Point mutations in a minibinder against an archaeal cytidylate kinase

A tyrosine on a β-strand stands out as the only one at the binding site on this target, an archaeal cytidylate kinase. The rest of the site comprises neighboring strands, several loops and a C-terminal helix bearing both aliphatic and charged side chains. The binder was a helical protein of 82 residues. All structures were predicted, and every binding outcome was computed from them rather than measured.

Target sequence: MIKVCISGFTSSGKTTAADLVSQKLGIAHIHKSYKEYVENELEVAKFTDNASDEFVKAFDEEIKKQAAASGSCVLSTWLAPWFVEDATLRVWLYADIKIRSARWAKTYNIDLSEAEKLVLEKDQSEIKSIKRIYGIDLNDRSIFDMVINTGKIPPQECAEIICLAAKASEK

Starting binder sequence: MTEEEKERFFRRQEEALKELLESDSPEARAFGRAFALLVNEELSERYGREEVSDEELEEILEVLREAHENGLLAEFFRRVRR

This is the structural model for those sequences.
Amino acid sequence: MIKVCISGFTSSGKTTAADLVSQKLGIAHIHKSYKEYVENELEVAKFTDNASDEFVKAFDEEIKKQAAASGSCVLSTWLAPWFVEDATLRVWLYADIKIRSARWAKTYNIDLSEAEKLVLEKDQSEIKSIKRIYGIDLNDRSIFDMVINTGKIPPQECAEIICLAAKASEK
Amino acid sequence: MTEEEKERFFRRQEEALKELLESDSPEARAFGRAFALLVNEELSERYGREEVSDEELEEILEVLREAHENGLLAEFFRRVRR
């Protein structure tokens, strides 16, 4: 059984990588986002700042339930690495802020300076919220098996690396 | 995990990677160099390259595929997780 957790900061490529891993291994992709609860996805940081502890915990409990109900799966949510205790592989996706901002700017068709501001705001809102509610440090890489630089490694190759590592880690 | 446990975990990763990079085996050294980009952000910056050409990326992938086939990849993960 394979359970892969892929996390990373805003626009690091985690959803794309997880989709490709899901396709390559024929396993379920579990993804949830606060974007589902906002009308303007560019303002999701405000939602994160104002979400109640109860809402955040319920949101995360649903992800845990989906992971437990699935056999093999790949998750692309921020906290799955900490909450999926039987994960076979935990991957952090890194990319420089300039690269992540360019991806965000392209996705939402806004200029780079505004995209960088929004990406930083979203990351800071998540860092603050998660530290407050769970005491988790999103900058702590100690639980991860690997860090992949998606600024250097394109999506298909990133997914192949993850699949190789997941198979090598399967129990 | 305590701060002491975290430090021991990082030290095991670095030691395992360094052993590969300093191995007499060209295959182990190639795997170590390829994997430095993947294991740890700090180690990736230390041993990784600023630019990776398409040709270099394909070489890295072939090394990782070989490491998977010959059990080096599985052995590496078992070692760093202890």
């Amino acid at each position: 059984m394979i359970k892969v957790c892929i996390s990373g900061f805003t626009s690091s490529g985690k959803t794309t990588a997880a989709d490709l891993v899901s396709q390559k291994l024929g396993i379920a992709h579990i993804h949830k986002s606060y974007k589902e609860y906002v009308e303007n996805e560019l303002e999701v940081a405000k939602f994160t700042d104002n979400a109640s502890d109860e809402f955040v915990k319920a949101f995360d409990e649903e992800i845990k339930k989906q992971a437990a109900a699935s056999g093999s799966c790949v998750l692309s949510t921020w906290l799955a690495p900490w909450f999926v205790e039987d994960a076979t592989l935990r991957v952090w996706l890194y990319a420089d802020i300039k690269i992540r901002s360019a991806r965000w700017a392209k996705t939402y068709n806004i200029d780079l300076s505004e995209a960088e501001k929004l990406v930083l705001e979203k990351d800071q809102s998540e860092i603050k919220s998660i530290k407050r509610i769970y005491g988790i440090d999103l900058n702590d890489r100690s639980i991860f098996d690997m860090v992949i630089n998606t600024g250097k490694i394109p999506p298909q190759e990133c997914a192949e690396i993850i699949c190789l590592a997941a198979k090598a880690s399967e129990k | 995990m305590t701060e002491e446990e975290k430090e021991r975990f990082f030290r095991r990763q670095e030691e395992a990677l360094k052993e590969l990079l300093e191995s007499d085996s060209p295959e182990a050294r190639a795997f170590g160099r390829a994997f430095a980009l993947l294991v740890n952000e700090e180690l990736s910056e230390r041993y990784g390259r600023e630019e990776v050409s398409d040709e270099e990326l394909e070489e890295i992938l072939e090394v990782l595929r070989e490491a998977h086939e010959n059990g080096l990849l599985a052995e590496f993960f078992r070692r760093v997780r202890r």

In the starting model, the binder's first helix lay against the target loop spanning Asp140 to Ser142, and its middle section met target Tyr94 and the Met146 strand. Its fourth and fifth helices ran along the target's C-terminal helix. Each round compared one binder mutation with the parent, meaning the best design up to that point.

Round 1. Once G48M was made, the binder was predicted to grip the target more tightly than the parent did. Gly48, in a binder loop, had made no lasting contact. Met48 rested against target Lys152 and hydrogen-bonded to it through the backbone. A flexible, nonpolar methionine suits the aliphatic stem of a lysine, which may have outweighed losses elsewhere: binder Phe9 left target Ser142, and binder Arg81 lost its hydrogen bonds to target Thr88 and Ser169. G48M was carried forward.

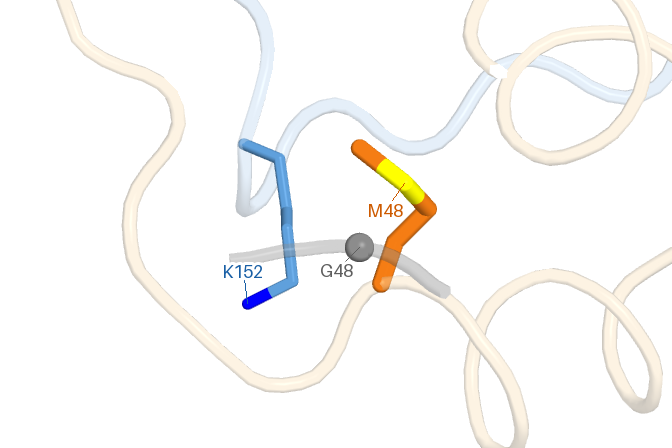
G48M beside target Lys152, with the old binder overlaid on the new pose, the old residue in gray, the new one in orange and the target residue in blue. Each close-up shows one of several predicted models, with close polar atoms joined by dashes; the discussion ignores those that don't recur across predictions.

Round 2. R49P, when placed in the parent, shifted predicted binding favorably. Arg49 had formed a backbone hydrogen bond to target Lys152, whereas Pro49 only grazed that residue, and binder Met48 lost its packing there. The contacts therefore did not explain the gain. Proline may have stiffened the loop, or removing a positive charge near the lysine may have helped. R49P was carried forward.

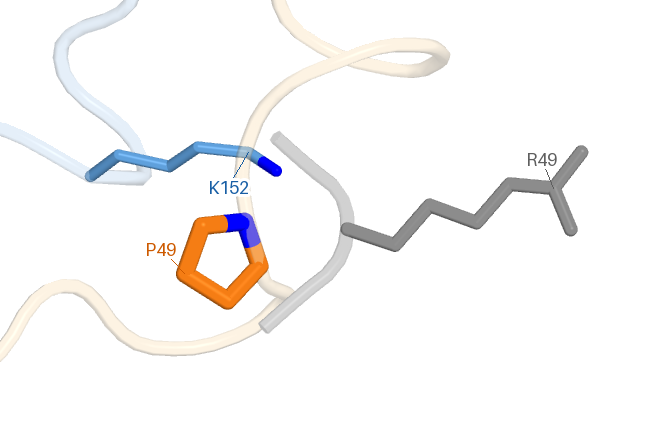
R49P beside target Lys152.

Round 3. The E27Q variant was predicted to be a weaker binder than the parent. Neither Glu27 nor Gln27, in the binder's second helix, made a persistent contact with the target. The mutation removed a negative charge, but nothing at the interface accounted for the loss. Glu27 was retained.

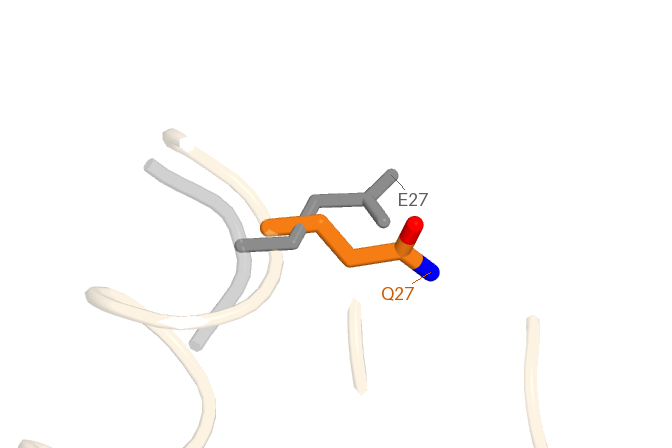
E27Q, with no target residue near enough to draw.

Round 4. The E51P form was expected to grip the target about as tightly as the parent. This loop position stayed clear of the target with either side chain, so the proline neither supplied nor removed a contact. The parent was unchanged.

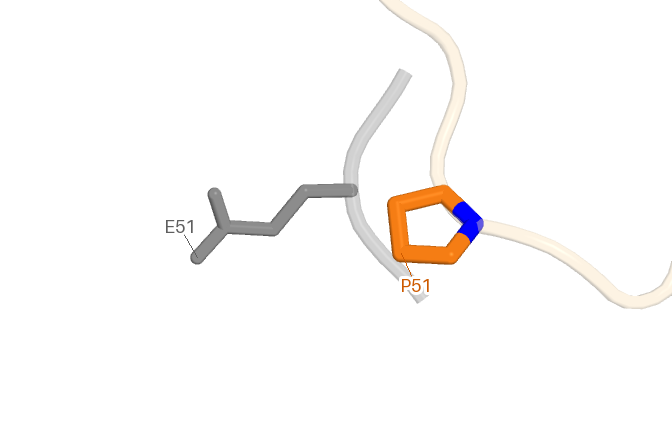
E51P, with no target residue in range.

Round 5. For F76Y, the computed verdict was a large gain. Neither Phe76 nor Tyr76, in the fifth helix, engaged the target steadily. Elsewhere, binder Lys6 and Phe9 settled against target Ile143, and Phe9 also reached target Asp145. Binder Glu41 lost a salt bridge to target Arg141, and binder Phe77 left target Met146. The added hydroxyl presumably acted indirectly, perhaps by altering how the binder's helices sat together. F76Y was carried forward.

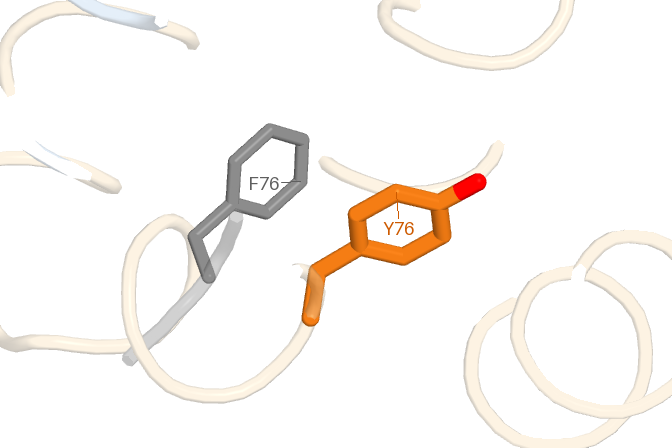
F76Y, with the old binder overlaid on the new pose and no target residue close enough to show.

Round 6. With L64M made, the binder was predicted to hold the target about as tightly as the parent did. Leu64, in the fourth helix, had rested on target Ile161, while Met64 only brushed Ile161 and Leu164. Close packing from this position appeared dispensable, at least with another nonpolar residue in place. Leu64 was retained.

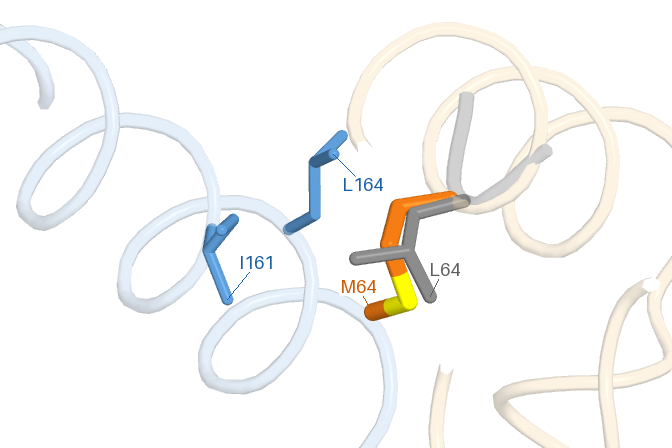
L64M near target Ile161 and Leu164.

Round 7. F77P, when placed in the parent, shifted predicted binding sharply for the worse. Phe77, in the fifth helix, had nestled among target Leu89, Asp145, Ala165, Ala168 and Ser169, where the C-terminal helix meets the strands. Pro77 kept only Asp145. The first helix also rearranged, losing its hold on target Ile143, and the salt bridge from binder Lys6 moved from target Asp140 to Asp137. Proline probably left the pocket underfilled and may also have distorted its own helix. The mutation was discarded.

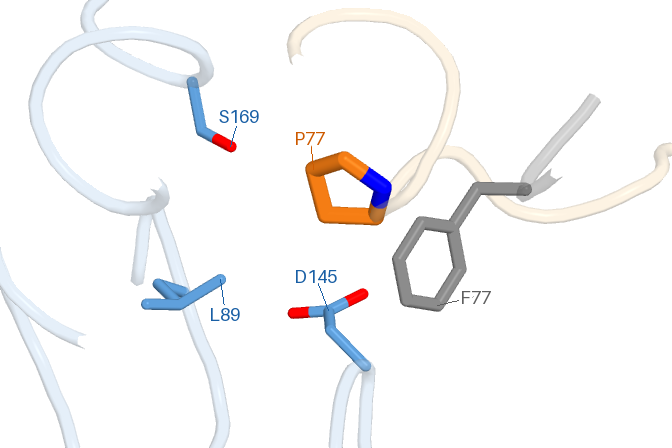
F77P with target Leu89, Asp145 and Ser169, the old binder overlaid on the new pose.

Round 8. The F77I variant was a weaker binder than the parent in the prediction. Ile77 reached target Asp145 and Ala165 but not Leu89, Ala168 or Ser169. The first helix lost its contacts with target Ile143 and its salt bridge to Asp140, while binder Leu37 gained contacts with target Asn149, Lys152 and Ile153. Isoleucine is hydrophobic but seemed too short to replace the ring. Phe77 was retained.

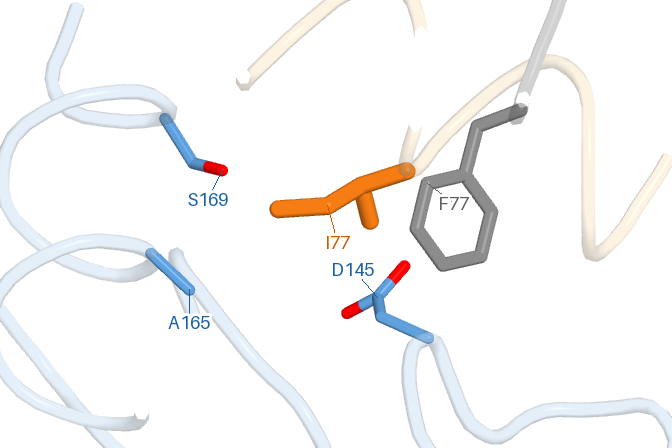
F77I with target Asp145, Ala165 and Ser169, the old binder overlaid on the new pose.

Round 9. The L73Y form was predicted to grip about as tightly as the parent. Leu73, in the fifth helix, had lain against target Leu164 and Ala168. Tyr73 kept both and added Ala165. This nonpolar face of the target helix apparently had room for a ring without rewarding the extra bulk. The mutation was not adopted.

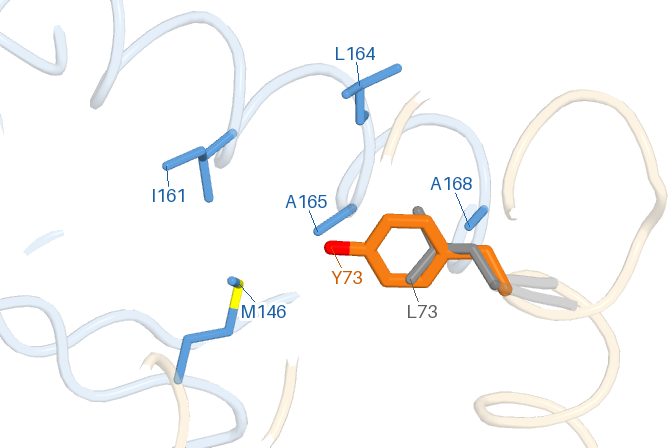
L73Y among target Met146, Ile161, Leu164, Ala165 and Ala168.

Round 10. For R65Y, the computed verdict was neutral. Arg65, in the fourth helix, had formed a salt bridge with target Glu160. Tyr65 hydrogen-bonded to the same glutamate and leaned on target Leu164, and binder Leu61 gained contact with Glu160. The hydrogen bond and added packing may have compensated for the lost charge pair. Arg65 was retained.

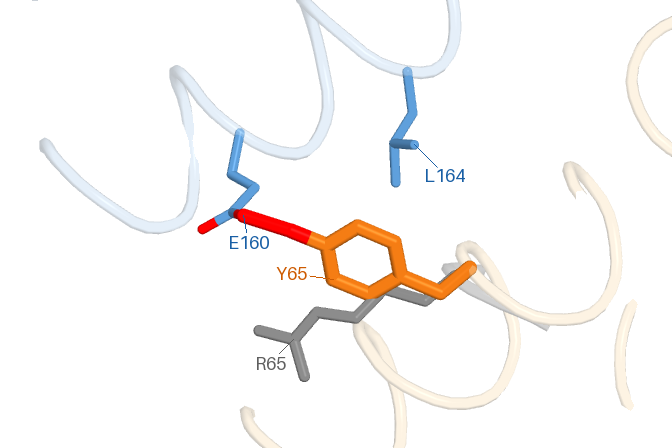
R65Y beside target Glu160 and Leu164.

Round 11. Once F77N was made, the binder was predicted to grip far more loosely than the parent did. Asn77 gave up the packing that Phe77 had provided and merely skimmed target Ser169. The first helix again lost target Ile143 and the Asp140 salt bridge, although binder Glu41 and Arg81 gained salt bridges to target Arg141 and Asp145, respectively. A small polar amide is a poor match for a pocket lined with leucine and alanines. Together, the substitutions here suggested a need for both size and hydrophobicity. Phe77 stayed.

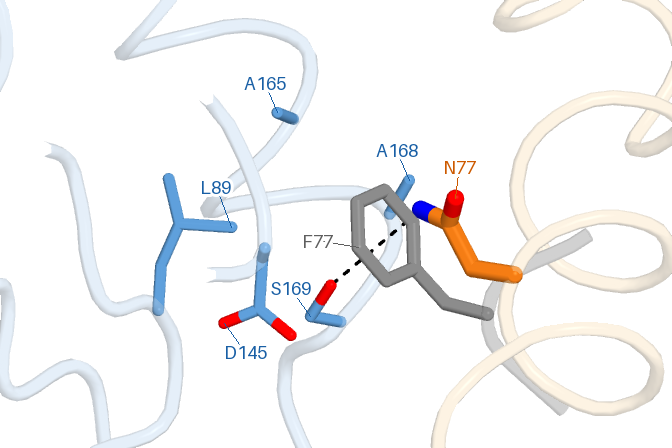
F77N among target Leu89, Asp145, Ala165, Ala168 and Ser169.

Round 12. F35I, when placed in the parent, left predicted binding about where it was. Phe35, in the second helix, had pressed against target Met146, which Ile35 scarcely reached. Binder Lys6 and Phe9 left target Ile143 but found packing against Asp140 and Ser142, respectively. The first helix thus seemed able to sit on this target loop in more than one way, and the ring at position 35 appeared nonessential. The parent was unchanged.

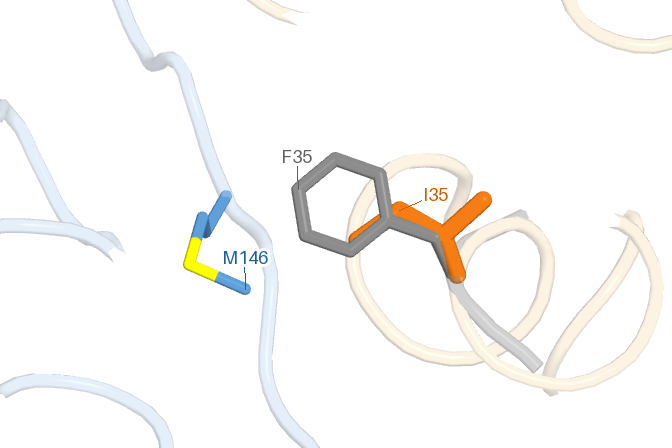
F35I beside target Met146.

Round 13. The E50A variant was no different from the parent in predicted binding. Glu50, in the loop, had made only glancing contact with target Lys152, as did Ala50. The opposite charges had formed no steady salt bridge, which may be why removing the acid had no clear cost. The mutation was not adopted.

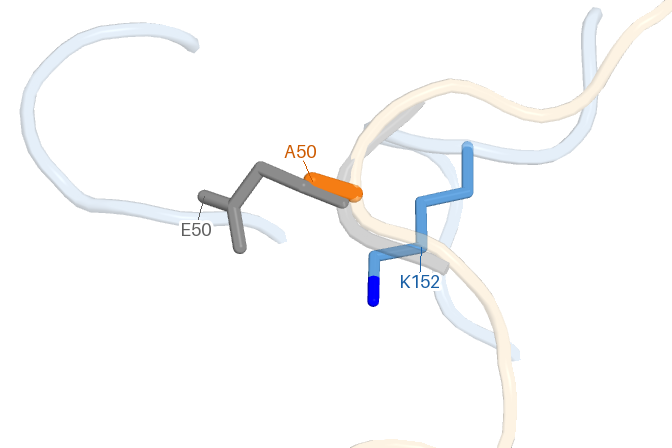
E50A near target Lys152.

Round 14. The E50D form was expected to hold the target about as tightly as the parent. Asp50 kept the negative charge on a shorter side chain and, like Glu50, stayed at the fringe of target Lys152. Neither length nor charge seemed to matter much among the residues tried here. Glu50 was retained.

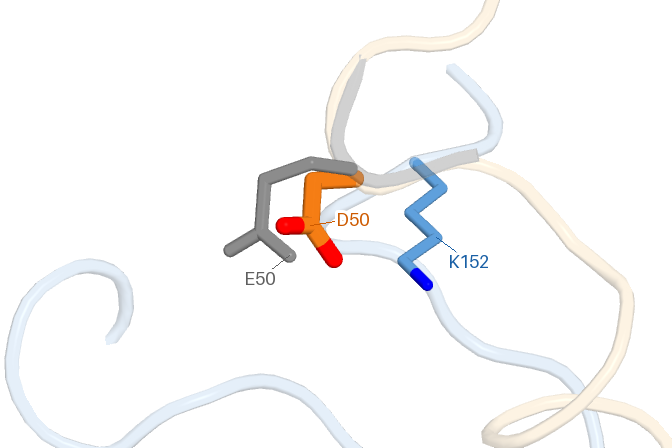
E50D near target Lys152.

Round 15. For R81Q, the predicted verdict was neutral. Arg81, in the fifth helix, had hydrogen-bonded to the backbone of target Thr88 and lain against Thr88 and Lys171, placing like charges close together. Gln81 kept only a faint contact with Lys171. Binder Arg82 meanwhile bonded to the backbone of target Ile143 but approached the positive target Arg90. Favorable and unfavorable changes may have cancelled. Arg81 was retained.

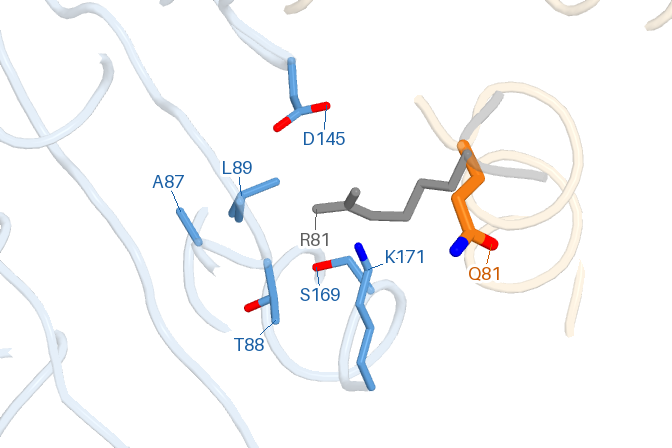
R81Q with target Ala87, Thr88, Leu89, Asp145, Ser169 and Lys171.

Round 16. With M48F made, the binder was predicted to grip more loosely than the parent did. In this parent, Met48 lay against target Lys152 and Ile153. Phe48 made a backbone hydrogen bond to Lys152 but lost that packing. Binder Glu45 gained a salt bridge to Lys152, while the first helix slipped off target Ile143 and Asp145. Since methionine outperformed both glycine and phenylalanine, the position probably favored a nonpolar side chain with reach and flexibility. Met48 stayed.

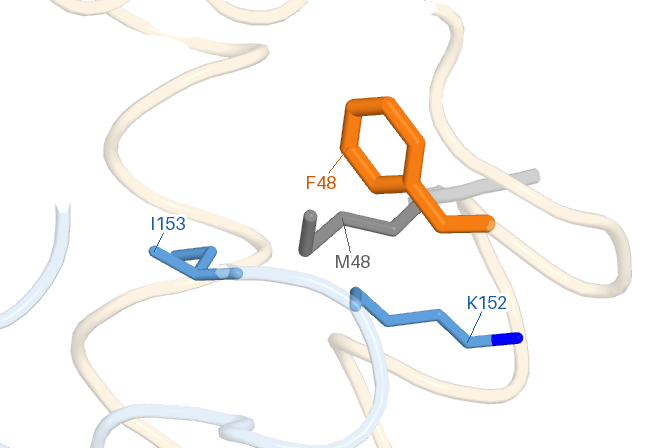
M48F beside target Lys152 and Ile153.

Round 17. K6Q, when placed in the parent, shifted predicted binding unfavorably. Lys6, in the first helix, had paired its charge with target Asp140 and rested against Ile143. Gln6 hardly reached Asp140. Binder Phe9 also lost its contacts with target Ile143 and Asp145, and binder Gln13 lost its hydrogen bond to the backbone of target Phe144. The salt bridge, which a neutral amide cannot form, likely helped tether this helix. Lys6 was retained.

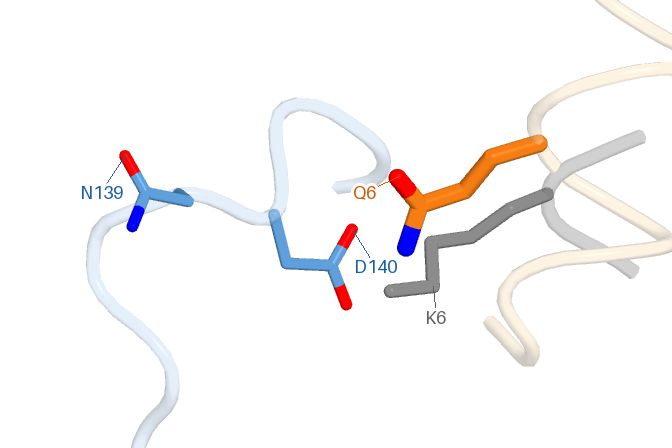
K6Q near target Asn139 and Asp140, with the old binder overlaid on the new pose.

Round 18. The E41K variant was predicted to be a weaker binder than the parent. Glu41, in the third helix, had lain against target Tyr94, whereas Lys41 found no stable partner. Binder Ser44 lost its hydrogen bond to Tyr94, binder Leu38 left target Ile148, and binder Gln13 lost its bond to target Phe144. Reversing the charge near target Arg141 may have unsettled this region. The mutation was discarded.

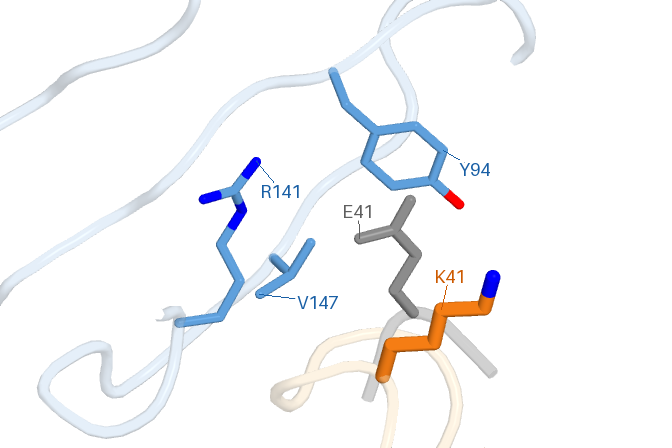
E41K with target Tyr94, Arg141 and Val147.

The best design overall was G48M+R49P+F76Y. It was predicted to bind far better than the starting design, and its interface was modelled with confidence.

Final binder sequence: MTEEEKERFFRRQEEALKELLESDSPEARAFGRAFALLVNEELSERYMPEEVSDEELEEILEVLREAHENGLLAEYFRRVRR

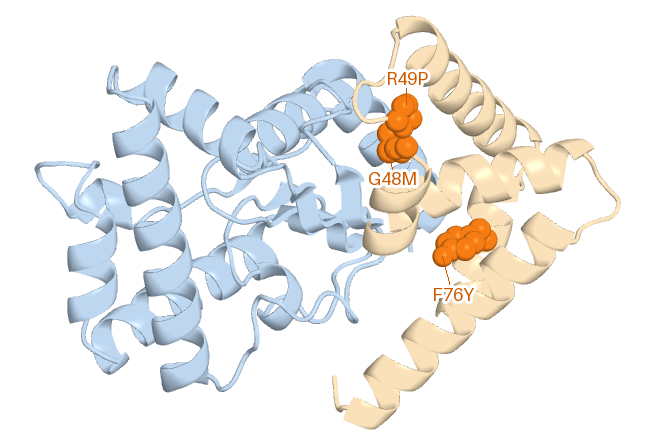
The final complex, with the target in pale blue, the binder in pale orange and the side chains that differ from the start as orange spheres.

The predictions favored a binder that filled the pocket beside target Leu89, Ala165 and Ala168 with a large hydrophobic ring, as Phe77 did. They also favored a positive residue at binder position 6 facing target Asp140, glutamate over lysine at position 41 beside target Tyr94, and a flexible methionine at position 48 against target Lys152 and Ile153. Pro49, Tyr76 and Glu27 were preferred in the binder for reasons their own contacts did not reveal.

In the final model, binder Leu38 covered target Met146, Ile148 and Ile161 and paired its backbone with Val147. Binder Leu57 and Leu61 lined the target's C-terminal helix, and Ser44 and Glu45 hydrogen-bonded to target Tyr94, though none of these binder residues was tested by mutation. Binder positions 35, 50, 51, 64, 65, 73 and 81 tolerated the substitutions tried, without predicted benefit. The predictions argued against a smaller or polar residue at position 77, glycine or a rigid ring at 48, loss of the charge at 6 or 27, and charge reversal at 41.